# Designing an antibody against a fungal KH domain

The target is the KH domain of K homology domain-containing protein 4 from Mycosarcoma maydis: FEVRFQIELANEHREFISGKKNGKVNKVMKQCGVRIKFETFNDYNFLIDVSGNDRNGVLQGLGLLQEELP

The starting binder is an antibody Fv: VH: QVELVQSGAEVKKPGESLKISCKGSGYTSRRYYIGWVRQAPGKGLEWMGEIDMKELDIEYSPSFQGQVTISADKSISTAYLQWSSLKASDTAMYYCARSAYSTTQFQYWGQGTLVTVSS VL: DIALTQPASVSGSPGQSITISCTGTSSQLGEPTYVSWYQQHPGKAPKLMIYEDSKRPSGVSNRFSGSKSGNTASLTISGLQAEDEADYYCSSYDYDNEIYVFGGGTKLTVL

Structure prediction before any mutation:
Amino acid sequence: FEVRFQIELANEHREFISGKKNGKVNKVMKQCGVRIKFETFNDYNFLIDVSGNDRNGVLQGLGLLQEELP
Amino acid sequence: QVELVQSGAEVKKPGESLKISCKGSGYTSRRYYIGWVRQAPGKGLEWMGEIDMKELDIEYSPSFQGQVTISADKSISTAYLQWSSLKASDTAMYYCARSAYSTTQFQYWGQGTLVTVSS
Amino acid sequence: DIALTQPASVSGSPGQSITISCTGTSSQLGEPTYVSWYQQHPGKAPKLMIYEDSKRPSGVSNRFSGSKSGNTASLTISGLQAEDEADYYCSSYDYDNEIYVFGGGTKLTVL
């Protein structure tokens, strides 16, 4: 029923993806109807956990987050 | 670790000017804001505004816009809050607080500066 | 009028659990907005106890837990101890108005 994706990214990208006051993530969650959580993983990388009840919403959320990468 | 040290308590008269400071210390490579929070005697916390310590962009609460000036000297990691003409209603404890650029919580707080404005 | 709503006071006995509520508008507390909670002892600066609705900073006891549902956030303190007696504030960032808001504060008394 719930769809979840987890991706691993380098720690240096965390603030770029989150944006000012976590605003980029907040906007993606509203637009796609998903929950997004950042988790500490190790000294080099963090995890992004994207979940929701709609597979297309979760995939769209992942795509929007990836567009914030250089 | 990160520490915020504020300037000492002030006793002033109405109409006087005042500038208080908040100096950060400790290692950090992260972009951050310094916000100012007022607490009137026996009252709750009120956010007054903040300054981005990298770009020096300033945001004010509508309740405090035009009432105070927020500024900083990033070469010494210091933020300032100032009044051009104090009122008795400015009597309060003033805290500075730090939040990381990409978050919405205040993890580090200064010890507070008590400002007393009386005739 | 731009404050989150909290009860003025709550009380409990040592060892009990208590819950402090925090209510706001959808722009203040509705998903996906995050709430944080602060503890303030008399004469001291506030201390961050909960962030991102339910996360605890390092060094904060697991007796403190947070949750949020709809436009209401809750701070729960289990195993109540005398040192928990303090004022508690919720806070959020209102993305529509681009301001931080605090709750009015709740005085916790441990009897």
């Amino acid at each position: 029923f719930e769809v979840r994706f987890q991706i691993e990214l380098a720690n240096e990208h965390r603030e770029f993806i989150s944006g000012k006051k976590n605003g980029k993530v907040n906007k993606v969650m509203k637009q796609c109807g998903v929950r997004i959580k950042f988790e500490t993983f190790n000294d080099y990388n963090f995890l992004i956990d994207v979940s929701g009840n709609d597979r297309n919403g979760v995939l769209q959320g992942l795509g929007l987050l990836q567009e914030e990468l250089p | 670790q990160v520490e915020l040290v504020q300037s000492g308590a002030e006793v002033k008269k109405p109409g006087e000017s005042l500038k208080i400071s908040c100096k950060g210390s400790g290692y950090t490579s992260r972009r951050y804001y310094i916000g100012w929070v007022r607490q009137a005697p026996g009252k709750g916390l009120e956010w007054m505004g903040e300054i981005d310590m990298k770009e020096l962009d300033i945001e004010y609460s509508p309740s405090f816009q035009g009432q105070v000036t927020i500024s900083a000297d990033k070469s010494i990691s210091t933020a300032y809050l100032q009044w051009s003409s104090l009122k008795a209603s400015d009597t309060a404890m003033y805290y500075c607080a730090r939040s990381a650029y990409s978050t919405t919580q205040f993890q580090y707080w200064g010890q507070g500066t008590l400002v007393t404005v009386s005739s | 009028d731009i404050a989150l709503t909290q009860p003025a006071s709550v009380s409990g006995s040592p060892g009990q659990s208590i819950t402090i509520s925090c209510t706001g508008t959808s722009s203040q507390l509705g998903e996906p907005t995050y709430v944080s909670w602060y503890q303030q002892h008399p004469g001291k600066a506030p201390k961050l106890m909960i962030y991102e609705d339910s996360k605890r900073p390092s060094g904060v006891s697991n007796r403190f837990s947070g949750s949020k549902s709809g436009n209401t956030a809750s701070l729960t303190i289990s195993g109540l101890q005398a040192e928990d007696e303090a004022d508690y504030y919720c806070s959020s960032y209102d993305y529509d108005n681009e301001i931080y808001v605090f709750g009015g504060g709740t005085k916790l008394t441990v009897l």

The site comprises a loop from Gly19 to Asn22, the helices on either side, and a neighbouring strand. Binder residues carry H: (heavy chain) or L: (light chain), target residues have no prefix, and numbering is sequential along each chain. All structures and binding outcomes here are computational estimates, not measurements. The starting design serves as the first lead.

## Around target Lys21 and Asn26

L:Pro32 rests against Asn26, Met29 and Lys30. Is L:Pro32→Ser an improvement over the starting design?

Result: Yes, a predicted improvement, and it becomes the current lead. Serine keeps the Met29 contact and hydrogen-bonds to Asn26 through both backbone and side chain. Elsewhere, L:Tyr34 meets Asn22, and salt bridges join L:Glu52 to Arg14 and L:Asp96 to Lys30. Serine's backbone NH, which proline lacks, may help seat the loop.

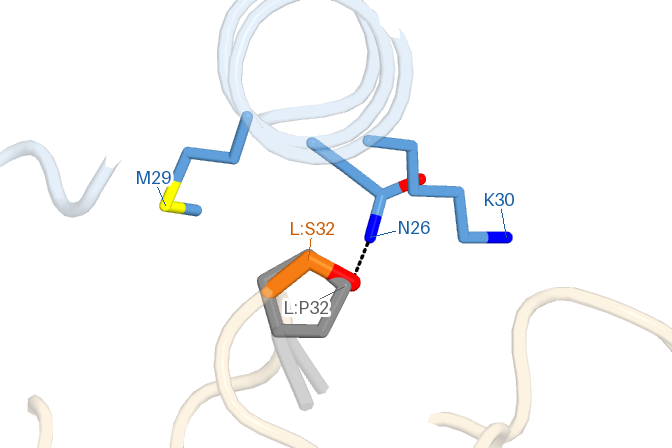
L:Pro32→Ser, with the old side chain gray, the new one orange, and target Asn26, Met29 and Lys30 blue. Here and below, any dashes link polar atoms that lie close in one sampled model; a bond that most other predictions lack is treated as absent in the text.

H:Thr103 only grazes Lys21 and Asn22. In which direction does H:Thr103→Leu push binding?

Result: Nowhere; predicted binding stays put, as does the lead. Leucine merely brushes Lys21, probably burying little surface, and L:Tyr34 loses its Asn22 contact.

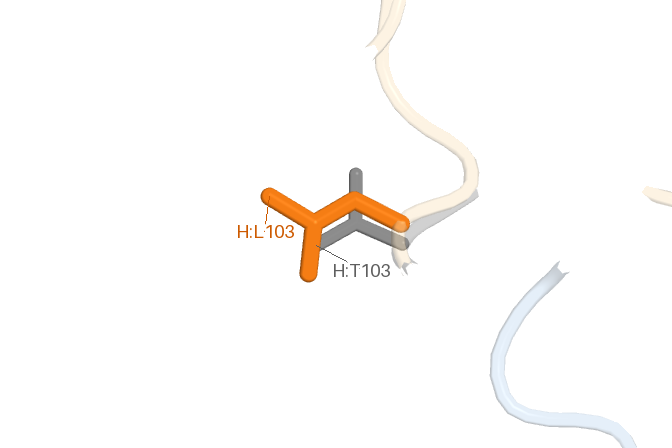
H:Thr103→Leu, with no target residue near enough to draw.

L:Tyr93 lies against Lys21. Would you expect L:Tyr93→Phe to help the binder engage?

Result: No, modelled engagement seems unaffected, so tyrosine stays. Phenylalanine keeps the contact, suggesting the hydroxyl is dispensable, while L:Glu31 gains a salt bridge to Arg35.

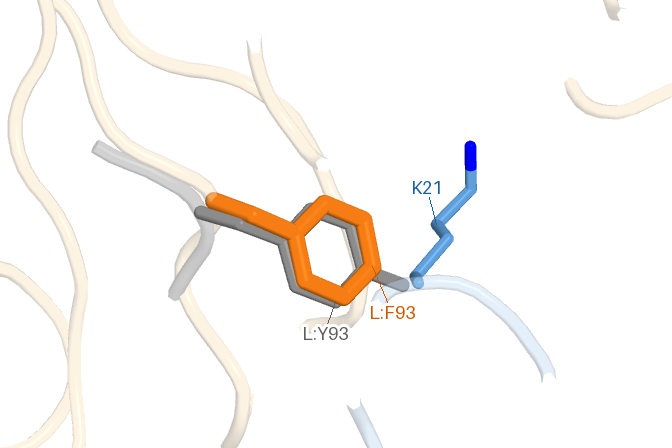
L:Tyr93→Phe beside target Lys21.

L:Tyr95 hydrogen-bonds to the Lys21 backbone and leans on Asn26. Would L:Tyr95→His loosen the binder's hold?

Result: No, the predicted hold is unchanged, and the lead stands. Histidine preserves both contacts and adds a hydrogen bond to Asn26, so another polar ring apparently serves.

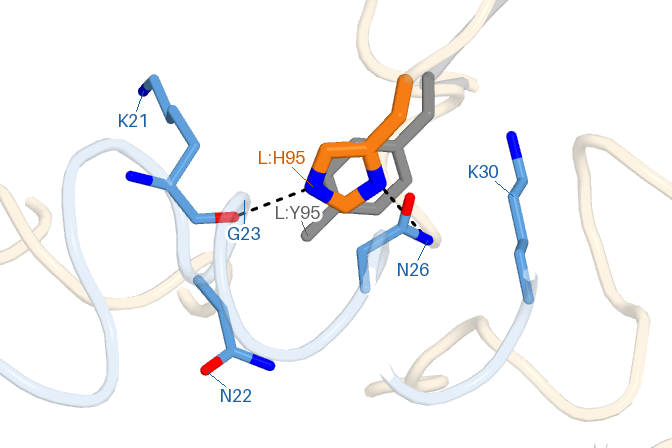
L:Tyr95→His with target Lys21, Asn22 and Asn26.

## The target loop and its flanking helices

H:Ser102 shares a backbone-to-backbone hydrogen bond with Asn22. Is H:Ser102→Arg better, worse or the same as the current lead?

Result: Worse in the prediction, so it is dropped. Arginine keeps that bond and reaches Arg14, Glu15 and Ser18, but the L:Glu52 salt bridge to Arg14 disappears. Placing a positive charge beside Arg14 probably outweighs the added packing.

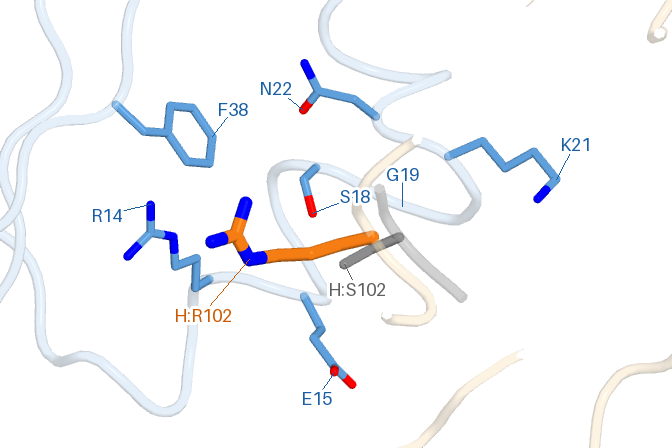
H:Ser102→Arg with target Arg14, Glu15, Ser18 and Asn22.

Is H:Ser102→Tyr, replacing the same Asn22-bonded serine, an improvement over the current lead?

Result: Yes, a computed improvement, and it is carried forward. Tyrosine retains the backbone bond and lies across Arg14, Glu15 and Ser18, likely covering this helix without charge repulsion. L:Ser32 trades its side-chain bond to Asn26 for contact with Lys30.

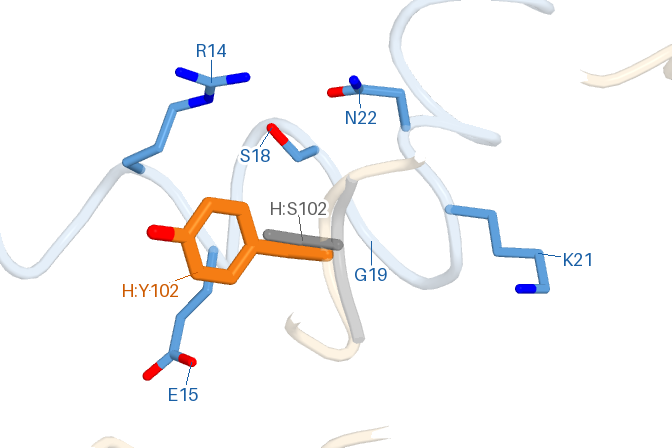
H:Ser102→Tyr near target Arg14, Glu15, Ser18 and Asn22.

L:Tyr100 hydrogen-bonds to Lys21. In which direction does L:Tyr100→Asn push binding?

Result: Downward in the model, so tyrosine stays. The shorter asparagine scarcely reaches Lys21, and the L:Asp96 salt bridge to Lys30 is lost, though these changes alone do not establish the cause.

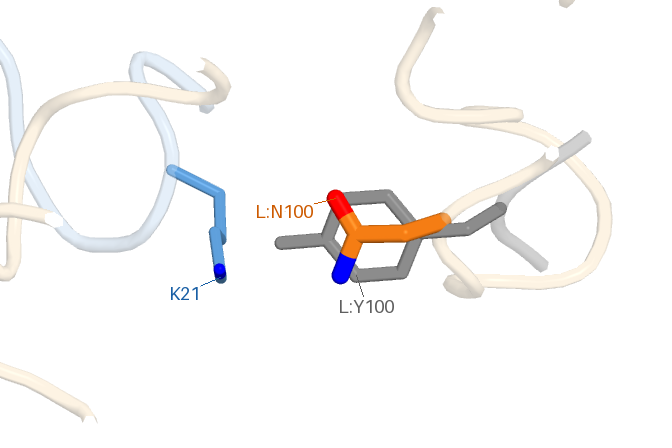
L:Tyr100→Asn beside target Lys21.

L:Tyr95 still contacts Asn26 and the Lys21 backbone. Would you expect L:Tyr95→Asp to help engagement?

Result: No, it is expected to hinder engagement and is discarded. Aspartate loses the hydrogen bond and hardly meets Asn26. Since histidine is tolerated, a ring's reach and surface seem to matter.

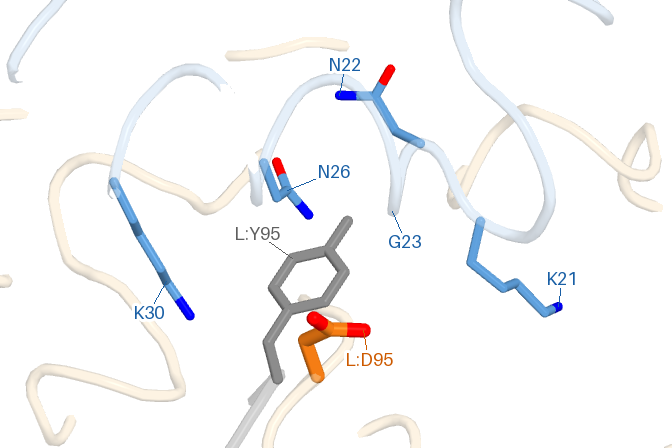
L:Tyr95→Asp with target Lys21, Asn22 and Asn26.

H:Tyr101 sits against Lys20 and pairs its backbone with that of Lys21. Would H:Tyr101→Trp loosen the hold?

Result: No, it tightens the predicted hold and joins the lead. Tryptophan keeps both contacts and also covers Gly19. Glycine leaves the loop backbone exposed, which plausibly suits a broader ring.

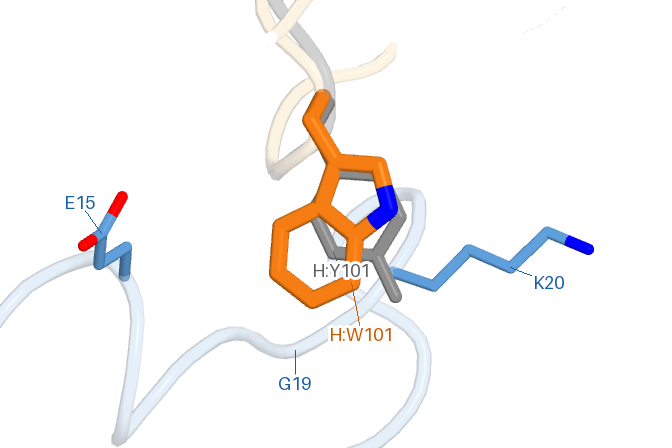
H:Tyr101→Trp with target Glu15, Gly19 and Lys20.

L:Ser32 touches Met29 and Lys30 and bonds to Asn26 through its backbone. Is L:Ser32→Gly better, worse or the same?

Result: Predicted binding is worse, and serine remains. Glycine keeps only the backbone bond. Lost packing, perhaps with added loop flexibility, is the likely cost.

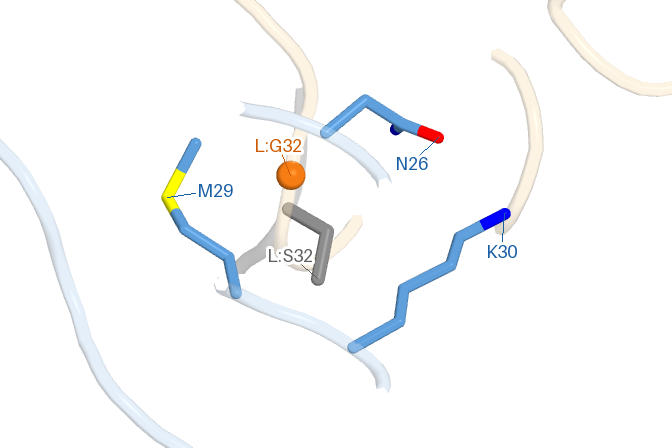
L:Ser32→Gly with target Asn26, Met29 and Lys30.

H:Thr103, now following two mutated residues, still only skims Lys21 and Asn22. Is H:Thr103→Leu an improvement in this setting?

Result: No, it is computed to be on par and is left out. Leucine makes only glancing contact with Arg14, Lys21 and Asn22, suggesting a peripheral position.

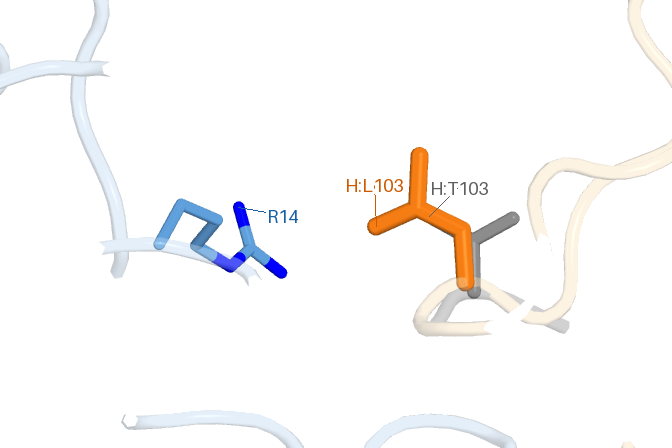
H:Thr103→Leu near target Arg14.

H:Tyr33 presses against Lys20 and Lys21. Which way does H:Tyr33→Phe push binding?

Result: Neither way in the prediction, so the lead is unchanged. Phenylalanine touches both lysines too, and the hydroxyl appears to add little.

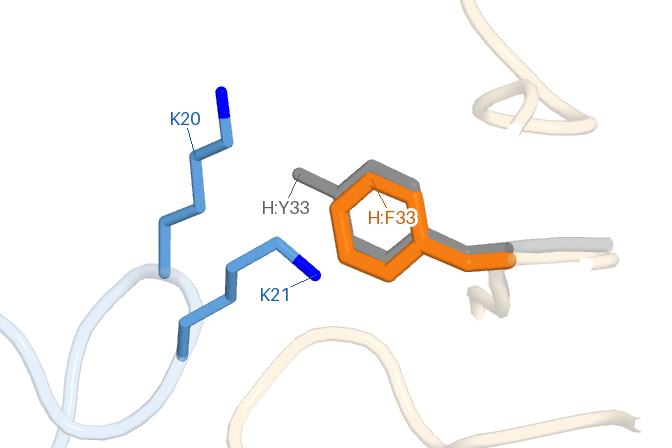
H:Tyr33→Phe beside target Lys20 and Lys21.

## The light-chain loops

L:Glu52 forms a salt bridge with Arg14. Would you expect L:Glu52→Val to help the binder engage?

Result: No, it is predicted to hinder engagement severely and is rejected. Valine touches Lys37 instead, and L:Lys55 no longer sits near Arg14 but pairs with Glu39. Depriving Arg14 of its acidic partner is the likeliest explanation.

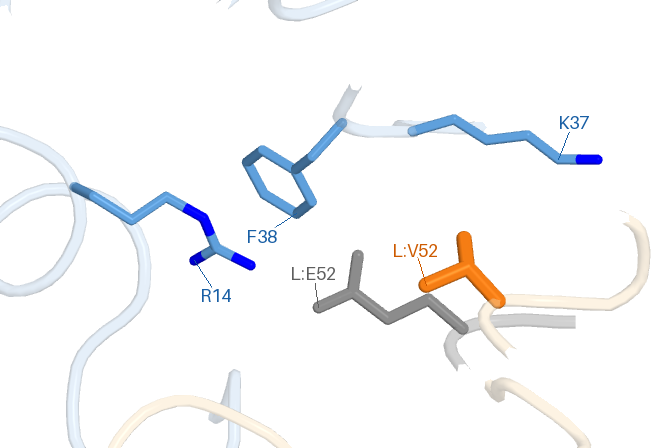
L:Glu52→Val with target Arg14, Lys37 and Phe38.

L:Tyr100 still hydrogen-bonds to Lys21. Would L:Tyr100→Gln loosen the hold?

Result: No, the modelled hold is unchanged, and tyrosine is kept. Glutamine, like asparagine, has little contact with Lys21, so that bond seems dispensable. The contacts do not clearly explain why the two variants, made from different leads, fare differently.

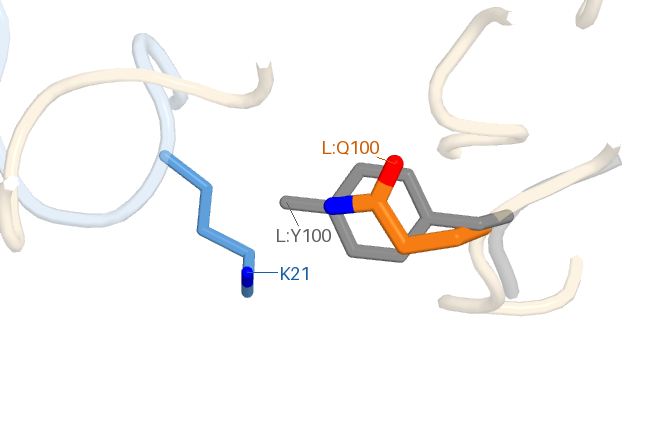
L:Tyr100→Gln beside target Lys21.

L:Tyr34 contacts Asn22 and Met29 and hydrogen-bonds to the Ile36 backbone. Is L:Tyr34→Trp better, worse or the same?

Result: The same by prediction, so it is not adopted. Tryptophan gives up the hydrogen bond but adds packing against Val25 and Asn26, possibly an even trade.

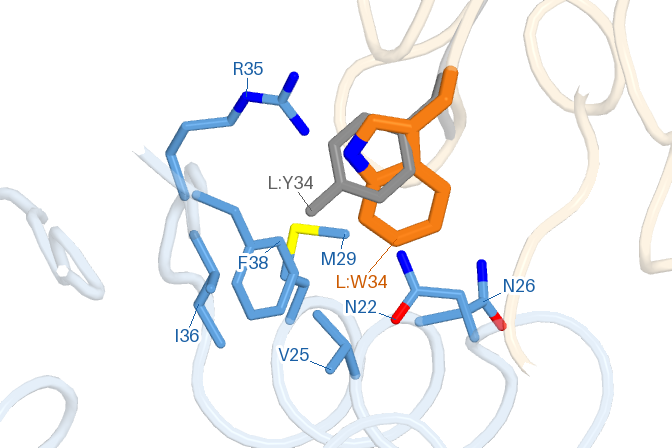
L:Tyr34→Trp with target Asn22, Val25, Asn26, Met29 and Ile36.

L:Asp96 makes a salt bridge with Lys30. Is L:Asp96→Glu an improvement over the current lead?

Result: No, predicted binding is on par, and aspartate stays. Glutamate finds no lasting contact, suggesting this bridge contributes little.

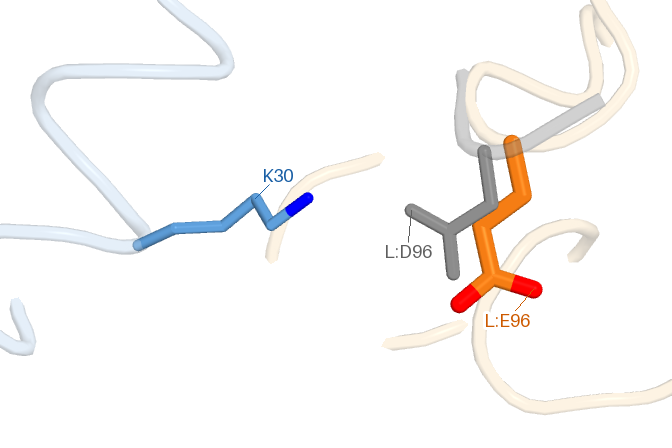
L:Asp96→Glu near target Lys30.

## The heavy-chain loops

H:Tyr102 covers Arg14, Glu15 and Ser18 and shares a backbone bond with Asn22. In which direction does H:Tyr102→His push binding?

Result: Downward, as computed, so tyrosine remains. Histidine loses Arg14 while keeping the other contacts, and L:Ser32 regains its side-chain bond to Asn26. The smaller ring probably covers too little of the helix.

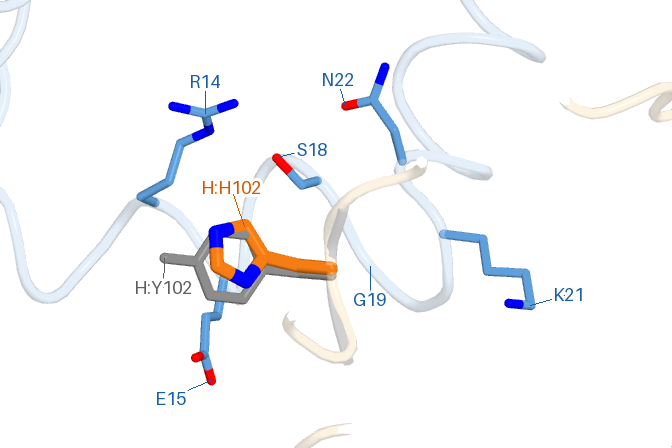
H:Tyr102→His with target Arg14, Glu15, Ser18 and Asn22.

H:Tyr33 still rests on Lys20 and Lys21. Would you expect H:Tyr33→Thr to help engagement?

Result: No, predicted engagement seems unaffected, and the lead stands. Threonine has no stable target contact, but a new salt bridge from H:Glu59 to Lys20 may compensate.

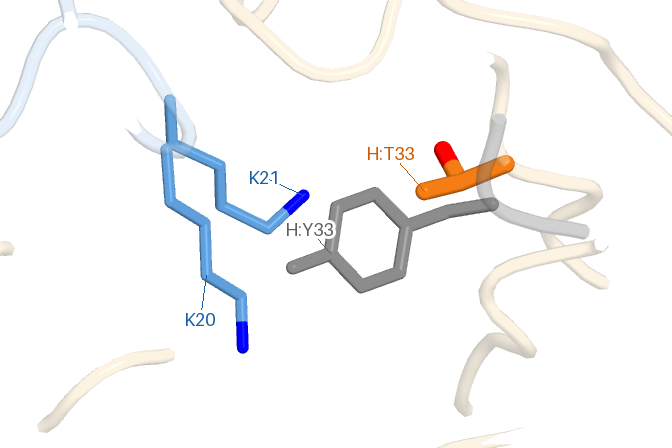
H:Tyr33→Thr near target Lys20 and Lys21.

## The whole interface

The best design carries L:Pro32→Ser, H:Ser102→Tyr and H:Tyr101→Trp. Its interface is modelled with confidence, and it is predicted to bind far better than the start.

Its sequence: VH: QVELVQSGAEVKKPGESLKISCKGSGYTSRRYYIGWVRQAPGKGLEWMGEIDMKELDIEYSPSFQGQVTISADKSISTAYLQWSSLKASDTAMYYCARSAWYTTQFQYWGQGTLVTVSS VL: DIALTQPASVSGSPGQSITISCTGTSSQLGESTYVSWYQQHPGKAPKLMIYEDSKRPSGVSNRFSGSKSGNTASLTISGLQAEDEADYYCSSYDYDNEIYVFGGGTKLTVL

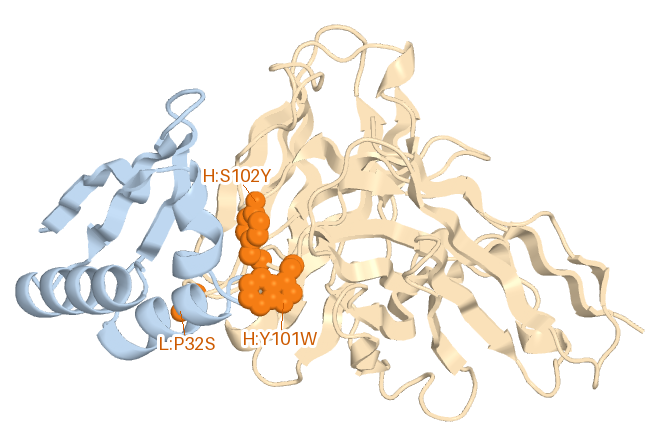
The final complex, with the target pale blue, the binder pale orange, and side chains that differ from the start as orange spheres.

What does this target want from a binder? The predictions favor large, uncharged aromatics in the third heavy-chain loop: tryptophan at H:101 over Gly19 and Lys20, and tyrosine at H:102 over Arg14, Glu15 and Ser18, both anchored by backbone hydrogen bonds. On the light chain, they favor glutamate at L:52 opposite Arg14, serine at L:32 to combine a backbone bond with helix packing, and a hydrogen-bonding ring at L:95. H:Glu50 pairs with Lys21 in both the starting and final designs, but its contribution is untested.

The predictions argue most strongly against replacing Arg14's acidic partner with valine. They also disfavor arginine or histidine at H:102, glycine at L:32, aspartate at L:95 and asparagine at L:100. The mutations tried at H:33, H:103, L:34, L:93 and L:96 leave predicted binding about level, so a contact seen in a model is not necessarily one the binder depends on.